# Nanobody substitutions against Retinoblastoma-like protein 1

The target is Retinoblastoma-like protein 1 from Methylococcaceae, possibly a single domain of it.

Target sequence: METVGSSAQIIPFPDPKRWSAIAKIYIDYLTLGDPRAAFFYLEYQLTALNLKEVPTVLKREIEREYRKRGFRGPVYFGKPW

Starting nanobody, numbered sequentially rather than by an antibody scheme: QVQLVESGGGLVQAGGSLRLSCAASGRTDSILFMGWFRQAQGKEREFVATINLRLGRTYYTNSVKGRFTISRDDATNTVYLQMNSLKPEDTAIYYCAAAVSGYRPSLSGGFPYGYWGQGTQVTVSS

Predicted starting complex, target first:
Amino acid sequence: METVGSSAQIIPFPDPKRWSAIAKIYIDYLTLGDPRAAFFYLEYQLTALNLKEVPTVLKREIEREYRKRGFRGPVYFGKPW
Amino acid sequence: QVQLVESGGGLVQAGGSLRLSCAASGRTDSILFMGWFRQAQGKEREFVATINLRLGRTYYTNSVKGRFTISRDDATNTVYLQMNSLKPEDTAIYYCAAAVSGYRPSLSGGFPYGYWGQGTQVTVSS
């Protein structure tokens, strides 16, 4: 028996490659010195996917891209102003 | 596609108030964010305030917090910027902008806002 009723919102599951693409553009904004644009880009993508918070898979992709570009330390996902 | 029309700009004395309006038309169901940016003479365009229309989240640049309030009227597809305690430093052209679903922003654009109004002048005299 399905546990989700007819009123539940069905949100399309994103292509795994989408997480990597979002992470690259997010880090691109950071490396251009525009953390505000990075923040709004991320919020935009989450909103387009009907997500309220950054999912763990996207955090991992962002952290992976961050390290790949030679940065160290924790990634801060909050408002940068 | 979306069209944005700003109104409500003008000349006001320091300490005064103005309310800007941005009416959206066209494919307004695709709009995820609406916001206000401003550009003072000789300066780069800067973020002022934005509202996430799905979540209702609002964001403000620090220099306007407590003085400016962004709000919306979903029935009329209009977003407002209530500007109180205005200062001469607030003098600028104010632009409405919209971010829509399906937009693929380039890195050259900064924020994911693909549609812009023509701007409305706000002048605050001392």

All structures and outcomes here are computational, with each mutant judged by a predicted interface score rather than an assay.

## V100D

V100D, in CDR3, is predicted to impair binding severely. The valine's backbone hydrogen-bonds to target Y44, whereas the mutant cannot be placed reliably. Aspartate retains that backbone, so the likelier problem is a charge where a nonpolar side chain sat.

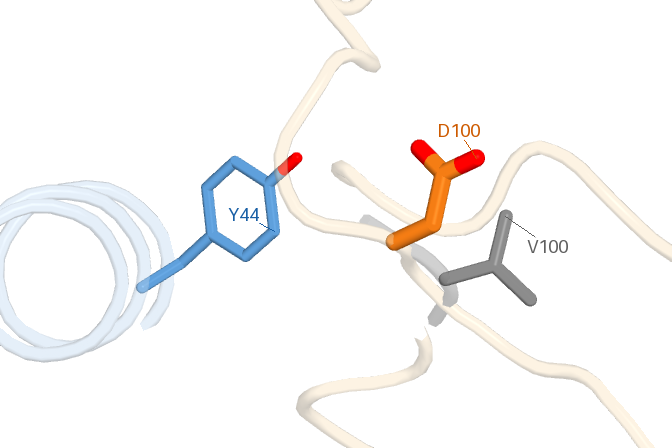
V100D beside target Y44, with the old side chain gray, the new one orange and target residues blue. These views use one predicted model apiece and draw its polar contacts as dashes; the discussion ignores those that don't recur across predictions.

## L32W

L32W, in CDR1, leaves the score essentially unchanged and is not kept. The leucine lies against target Y44 and T47, and tryptophan also reaches A48. Gains elsewhere are accompanied by losses, including the salt bridge from binder R57 to target E53.

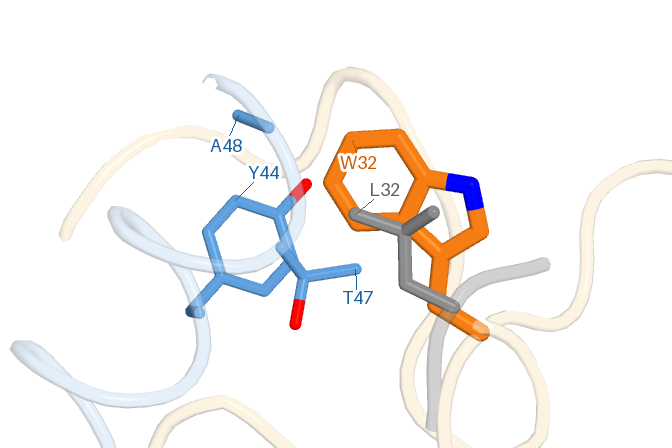
L32W with target Y44, T47 and A48.

## N52L

The CDR2 mutant N52L is inferior by the score. Asparagine hydrogen-bonds to target E43 and T47, which a leucine side chain cannot do. No dependable pose emerges, suggesting that this site needs a polar partner.

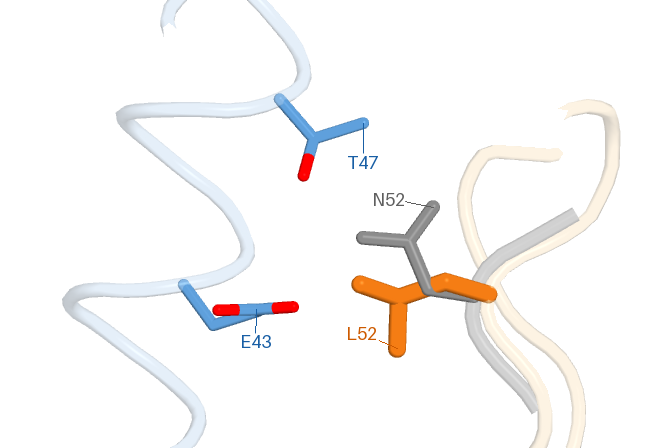
N52L overlaid on the earlier pose, with target E43 and T47.

## Y59W

Y59W, also in CDR2, is predicted to destabilize the complex. The tyrosine contacts target F39, F40, E43, K79 and W81 and hydrogen-bonds to E43. The mutant's placement is uncertain, but tryptophan lacks the hydroxyl and may fit this site poorly.

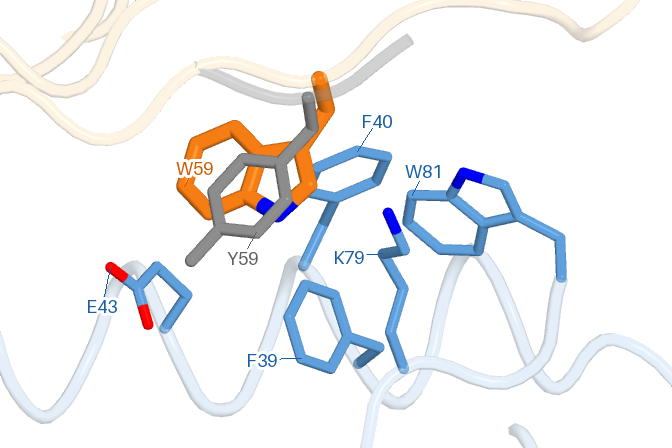
Y59W with target F39, F40, E43, K79 and W81.

## F111H

F111H, in CDR3, is markedly inferior by the score and yields no reliable complex. The phenylalanine only grazes target A37, so its contacts do not explain the loss. A smaller, more polar ring might support the loop less well.

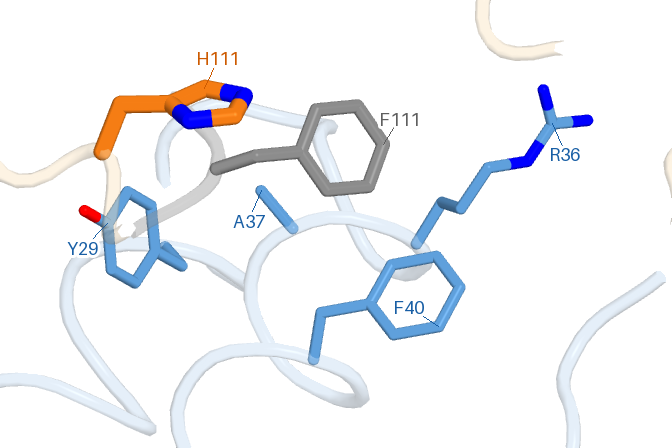
F111H overlaid on the earlier pose, with target Y29, R36, A37 and F40.

## Y103V

Y103V is predicted to improve binding and becomes the baseline. Both residues hydrogen-bond to target Y44 through the backbone, leaving the gain unexplained by this contact. The compact, branched valine may favor a suitable CDR3 conformation.

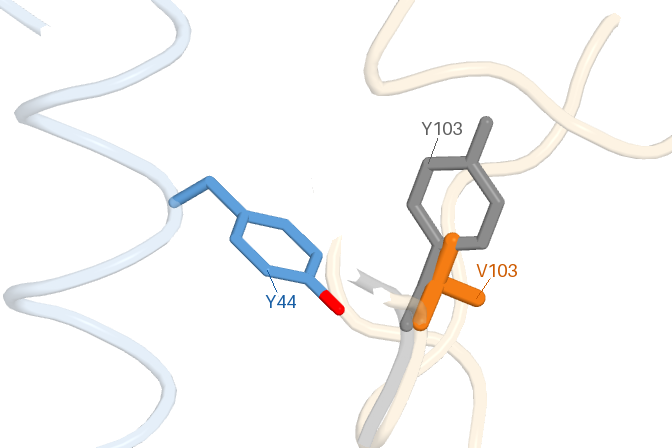
Y103V beside target Y44.

## V100A/S106D/L107D

This CDR3 mutant is predicted to destabilize the complex greatly, and its pose is unresolved. In the baseline, the backbones of V100 and S106 bond to target Y44 and Y29, respectively, while L107 rests on target D28, Y29 and L32. Two new carboxylates near D28 could be repelled, although no substitution is tested alone.

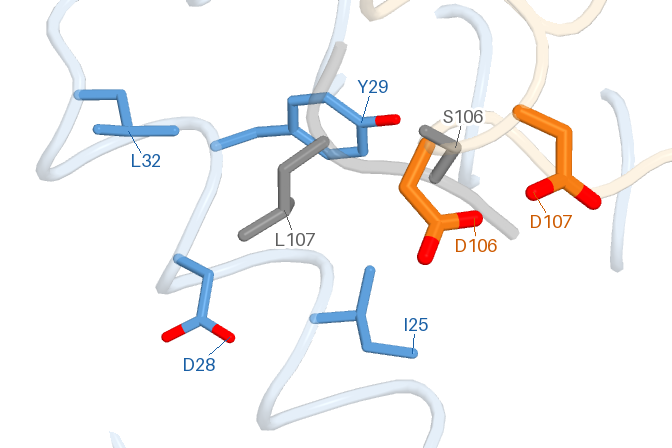
S106D and L107D overlaid on the earlier pose, with target I25, D28, Y29 and L32.

## Y59W/A99M/S106Y

Y59W/A99M/S106Y scores far below the baseline, with no trustworthy pose. Y59W was already unfavorable alone. The other substitutions enlarge A99, which sits against target Y44, and S106, which bonds to target Y29, so crowding may add to the penalty.

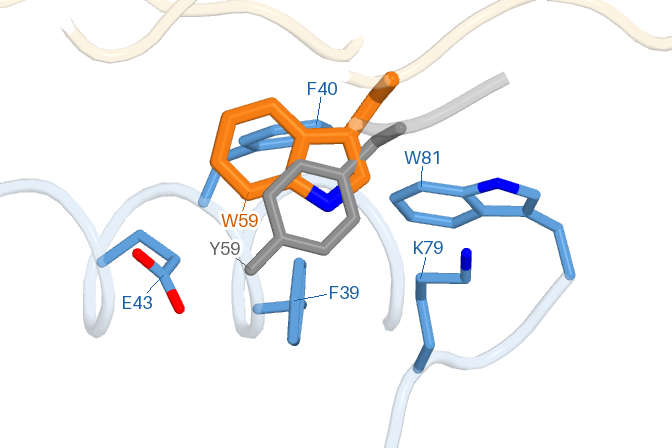
Y59W with target F39, F40, E43, K79 and W81.

## R54E/S101E/F111K

This combination is predicted to impair binding heavily and gives no convincing placement. Binder R54 contacts target T47 and bonds to its backbone, S101 only brushes Y44, and F111 in this baseline nestles against target Y29, Y41 and Y44. Lysine among those rings is a plausible liability, but the charge reversal at 54 may also contribute.

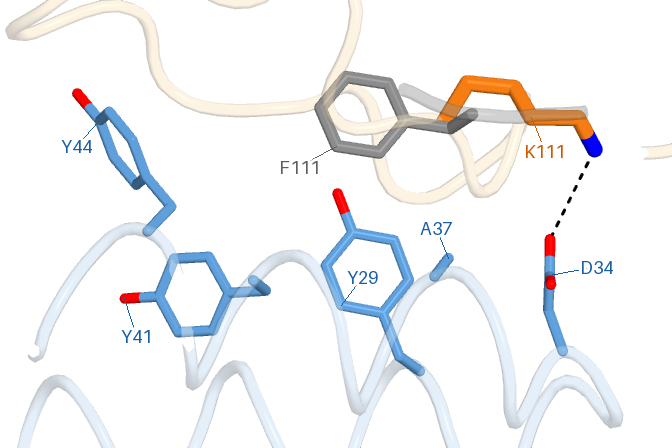
F111K with target Y29, D34, A37, Y41 and Y44.

## G102V/L107V/F111L

G102V/L107V/F111L is inferior by the score. Binder position 102 loses its backbone bond to target Y44, as does V103. Position 107 moves from target D28, Y29 and L32 to I25, and position 111 trades three tyrosines for target F40. Together, the substitutions appear to shift CDR3 into a poorer fit.

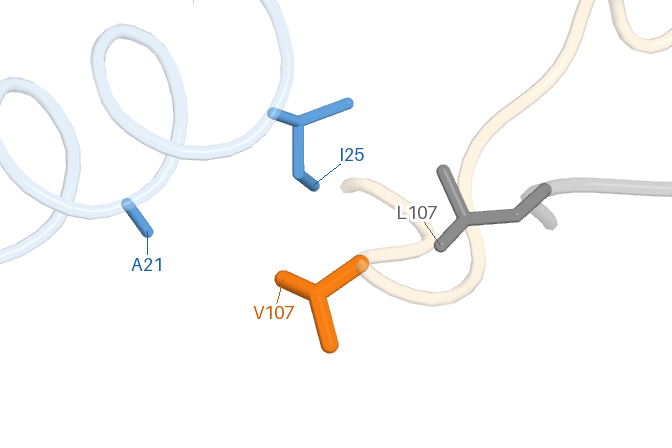
L107V with target A21 and I25, the old binder overlaid on the new pose.

## R54K/G110R/F111W

R54K/G110R/F111W is predicted to stabilize the complex, and all three substitutions enter the baseline. K54 still touches target T47 but loses the backbone bond. R110 reaches target L32, where glycine had no steady contact, and W111 lies across target D34, R36, A37 and F40 instead of the tyrosines.

Binder T61 also gains a hydrogen bond to target R36, and P112 adds target Y29 and A37, while CDR2 releases target K52. Broader CDR3 packing may explain the gain, though no single substitution can be credited.

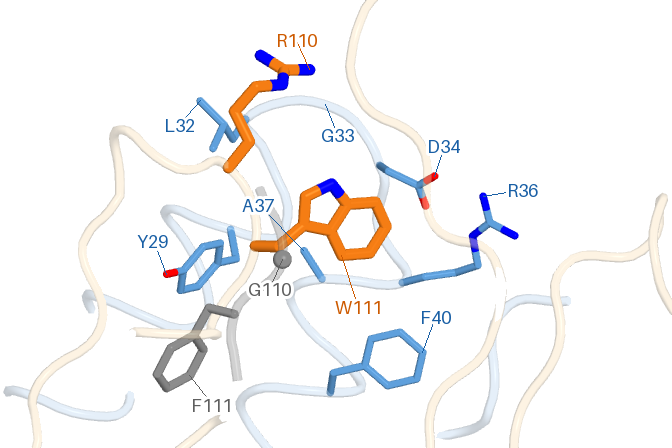
F111W and G110R with target Y29, L32, G33, D34, R36, A37 and F40.

## S101E

S101E is neutral by the score and is not adopted. Serine and glutamate both merely skim target Y44 and A48. This tolerance suggests that S101E was not the main liability in R54E/S101E/F111K, although the baseline has since changed.

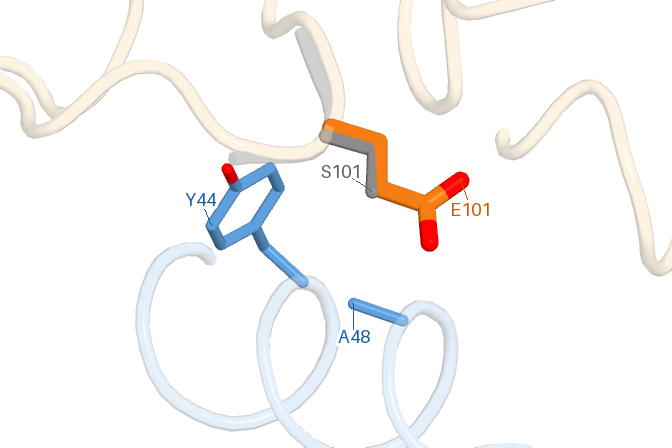
S101E beside target Y44 and A48.

## S101P/L107P/W111Y

A large loss of binding is predicted for S101P/L107P/W111Y. Position 101 remains peripheral, P107 keeps target D28 but loses Y29, and Y111 no longer reaches target D34. Binder V103 and R110 also lose their contacts with target Y44 and L32, respectively. The prolines may distort the loop, but their effect cannot be separated from that of the smaller ring.

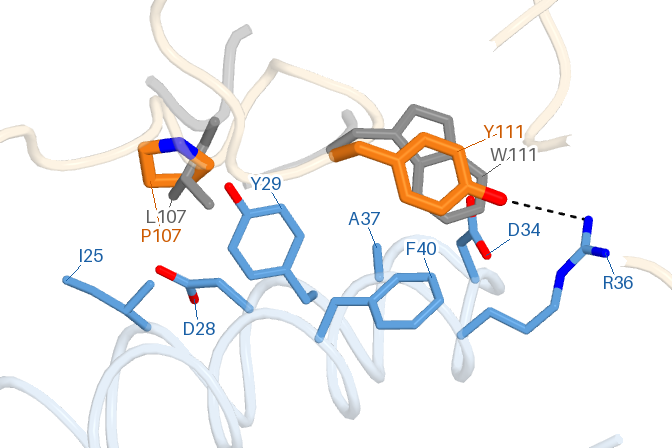
W111Y and L107P with target I25, D28, Y29, D34, R36, A37 and F40.

## P112V

P112V is predicted to destabilize the complex substantially. This CDR3 proline fits among target Y29, A37, F40 and Y41, whereas valine touches only Y41 and Y44, and binder R110 leaves target L32. The rigid ring probably both fills the hydrophobic site and positions its neighbors.

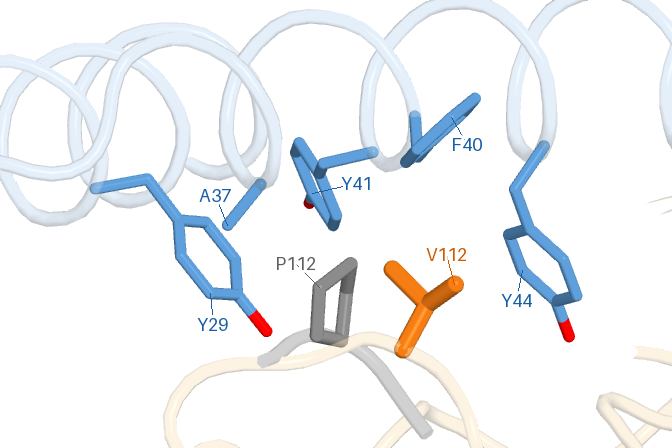
P112V with target Y29, A37, F40, Y41 and Y44.

## R57K

The CDR2 mutant R57K is comparable by the score, so arginine stays. Either residue forms a salt bridge with target E43, suggesting that the positive charge matters more than its carrier. Binder N52 loses its bond to E43, while G102 gains one to target Y44.

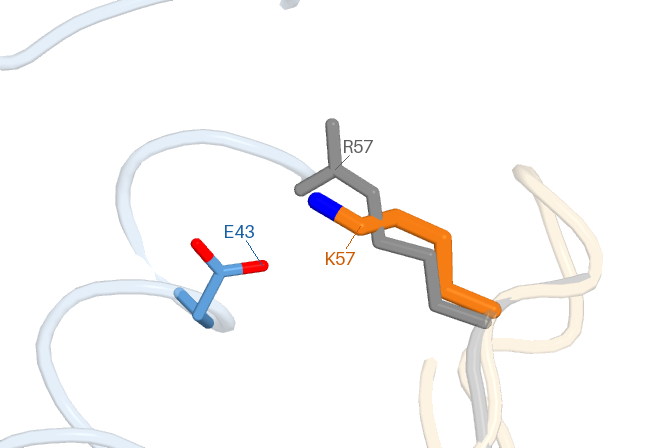
R57K beside target E43.

## S101N

S101N makes no appreciable difference to predicted binding and is set aside. Like serine and glutamate, asparagine has only marginal contact with target Y44 and A48, consistent with a position that tolerates polar side chains.

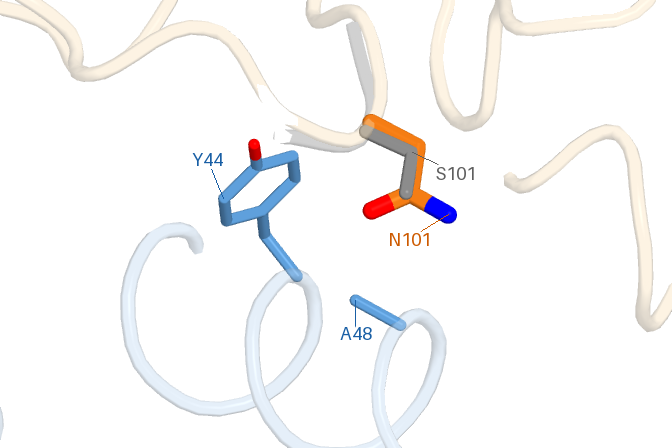
S101N beside target Y44 and A48.

## F33G

F33G, in CDR1, is superior by the score and is carried forward. Phenylalanine presses against target E43 and Y44, while glycine scarcely reaches Y44. Binder Y113 now packs against and hydrogen-bonds to Y44, and R104 meets target I25, although V100 and V103 lose their backbone bonds to Y44. Removing the ring may give CDR3 room to settle more favorably.

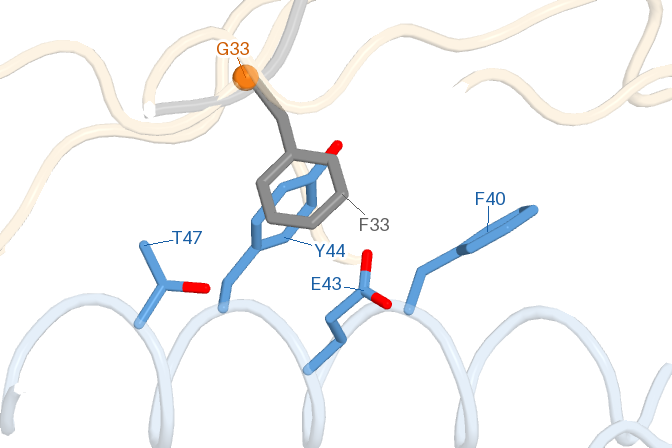
F33G with target F40, E43, Y44 and T47.

## Y59L/L107V/R110W

Y59L/L107V/R110W is predicted to impair binding sharply. L59 retains only target F40 and W81, losing the bond to E43, and V107 slips away from target D28 and Y29. Binder Y60 and T61 lose their bonds to target W81 and R36. W110 extends from target L32 onto D28, Y29 and G33, but this wider contact apparently cannot offset the losses.

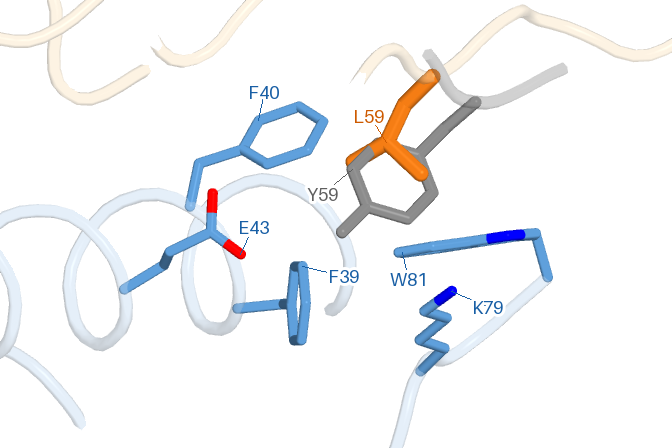
Y59L with target F39, F40, E43, K79 and W81.

## The resulting design and the target's preferences

The best design combines F33G, R54K, Y103V, G110R and F111W. It is far superior to the start by the score, and its interface is predicted with confidence.

Final sequence: QVQLVESGGGLVQAGGSLRLSCAASGRTDSILGMGWFRQAQGKEREFVATINLKLGRTYYTNSVKGRFTISRDDATNTVYLQMNSLKPEDTAIYYCAAAVSGVRPSLSGRWPYGYWGQGTQVTVSS

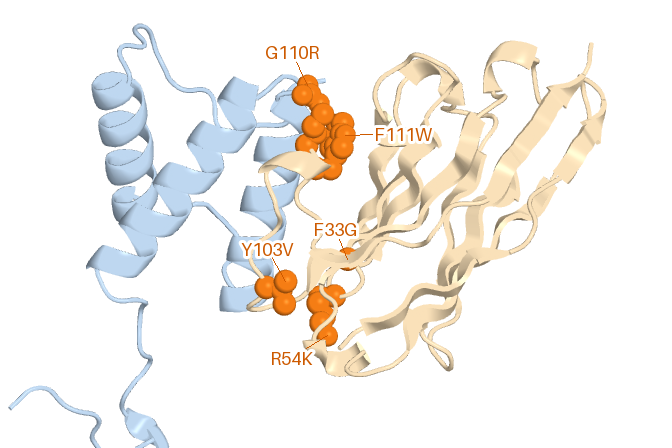
The final complex, with the target pale blue, the binder pale orange and side chains that differ from the start as orange spheres.

The predictions favor a binder that pairs polar groups with target E43 and T47 and packs closely against the neighboring aromatic residues. In CDR2, this means a hydrogen-bonding asparagine at 52, a positive charge at 57, and tyrosine at 59, which bonds to E43 while contacting target F39, F40 and W81. Framework residues F47, Y60 and T61 extend the modelled interface over target R36, F40 and W81.

In CDR3, they favor proline at 112 among target Y29, A37, F40 and Y41, and a large hydrophobic ring at 111. Tryptophan at 111 and leucine at 107 are supported only by combined mutants. Less bulk is preferred at binder positions 33 and 103, with Y113 engaging target Y44 in the final model, while position 101 accepts several polar residues.

The substitutions to avoid on these predictions are aspartate at 100, leucine at 52, tryptophan at 59, histidine at 111 and valine at 112. Less certainly, the models also disfavor acidic residues near target D28 and additional prolines in CDR3.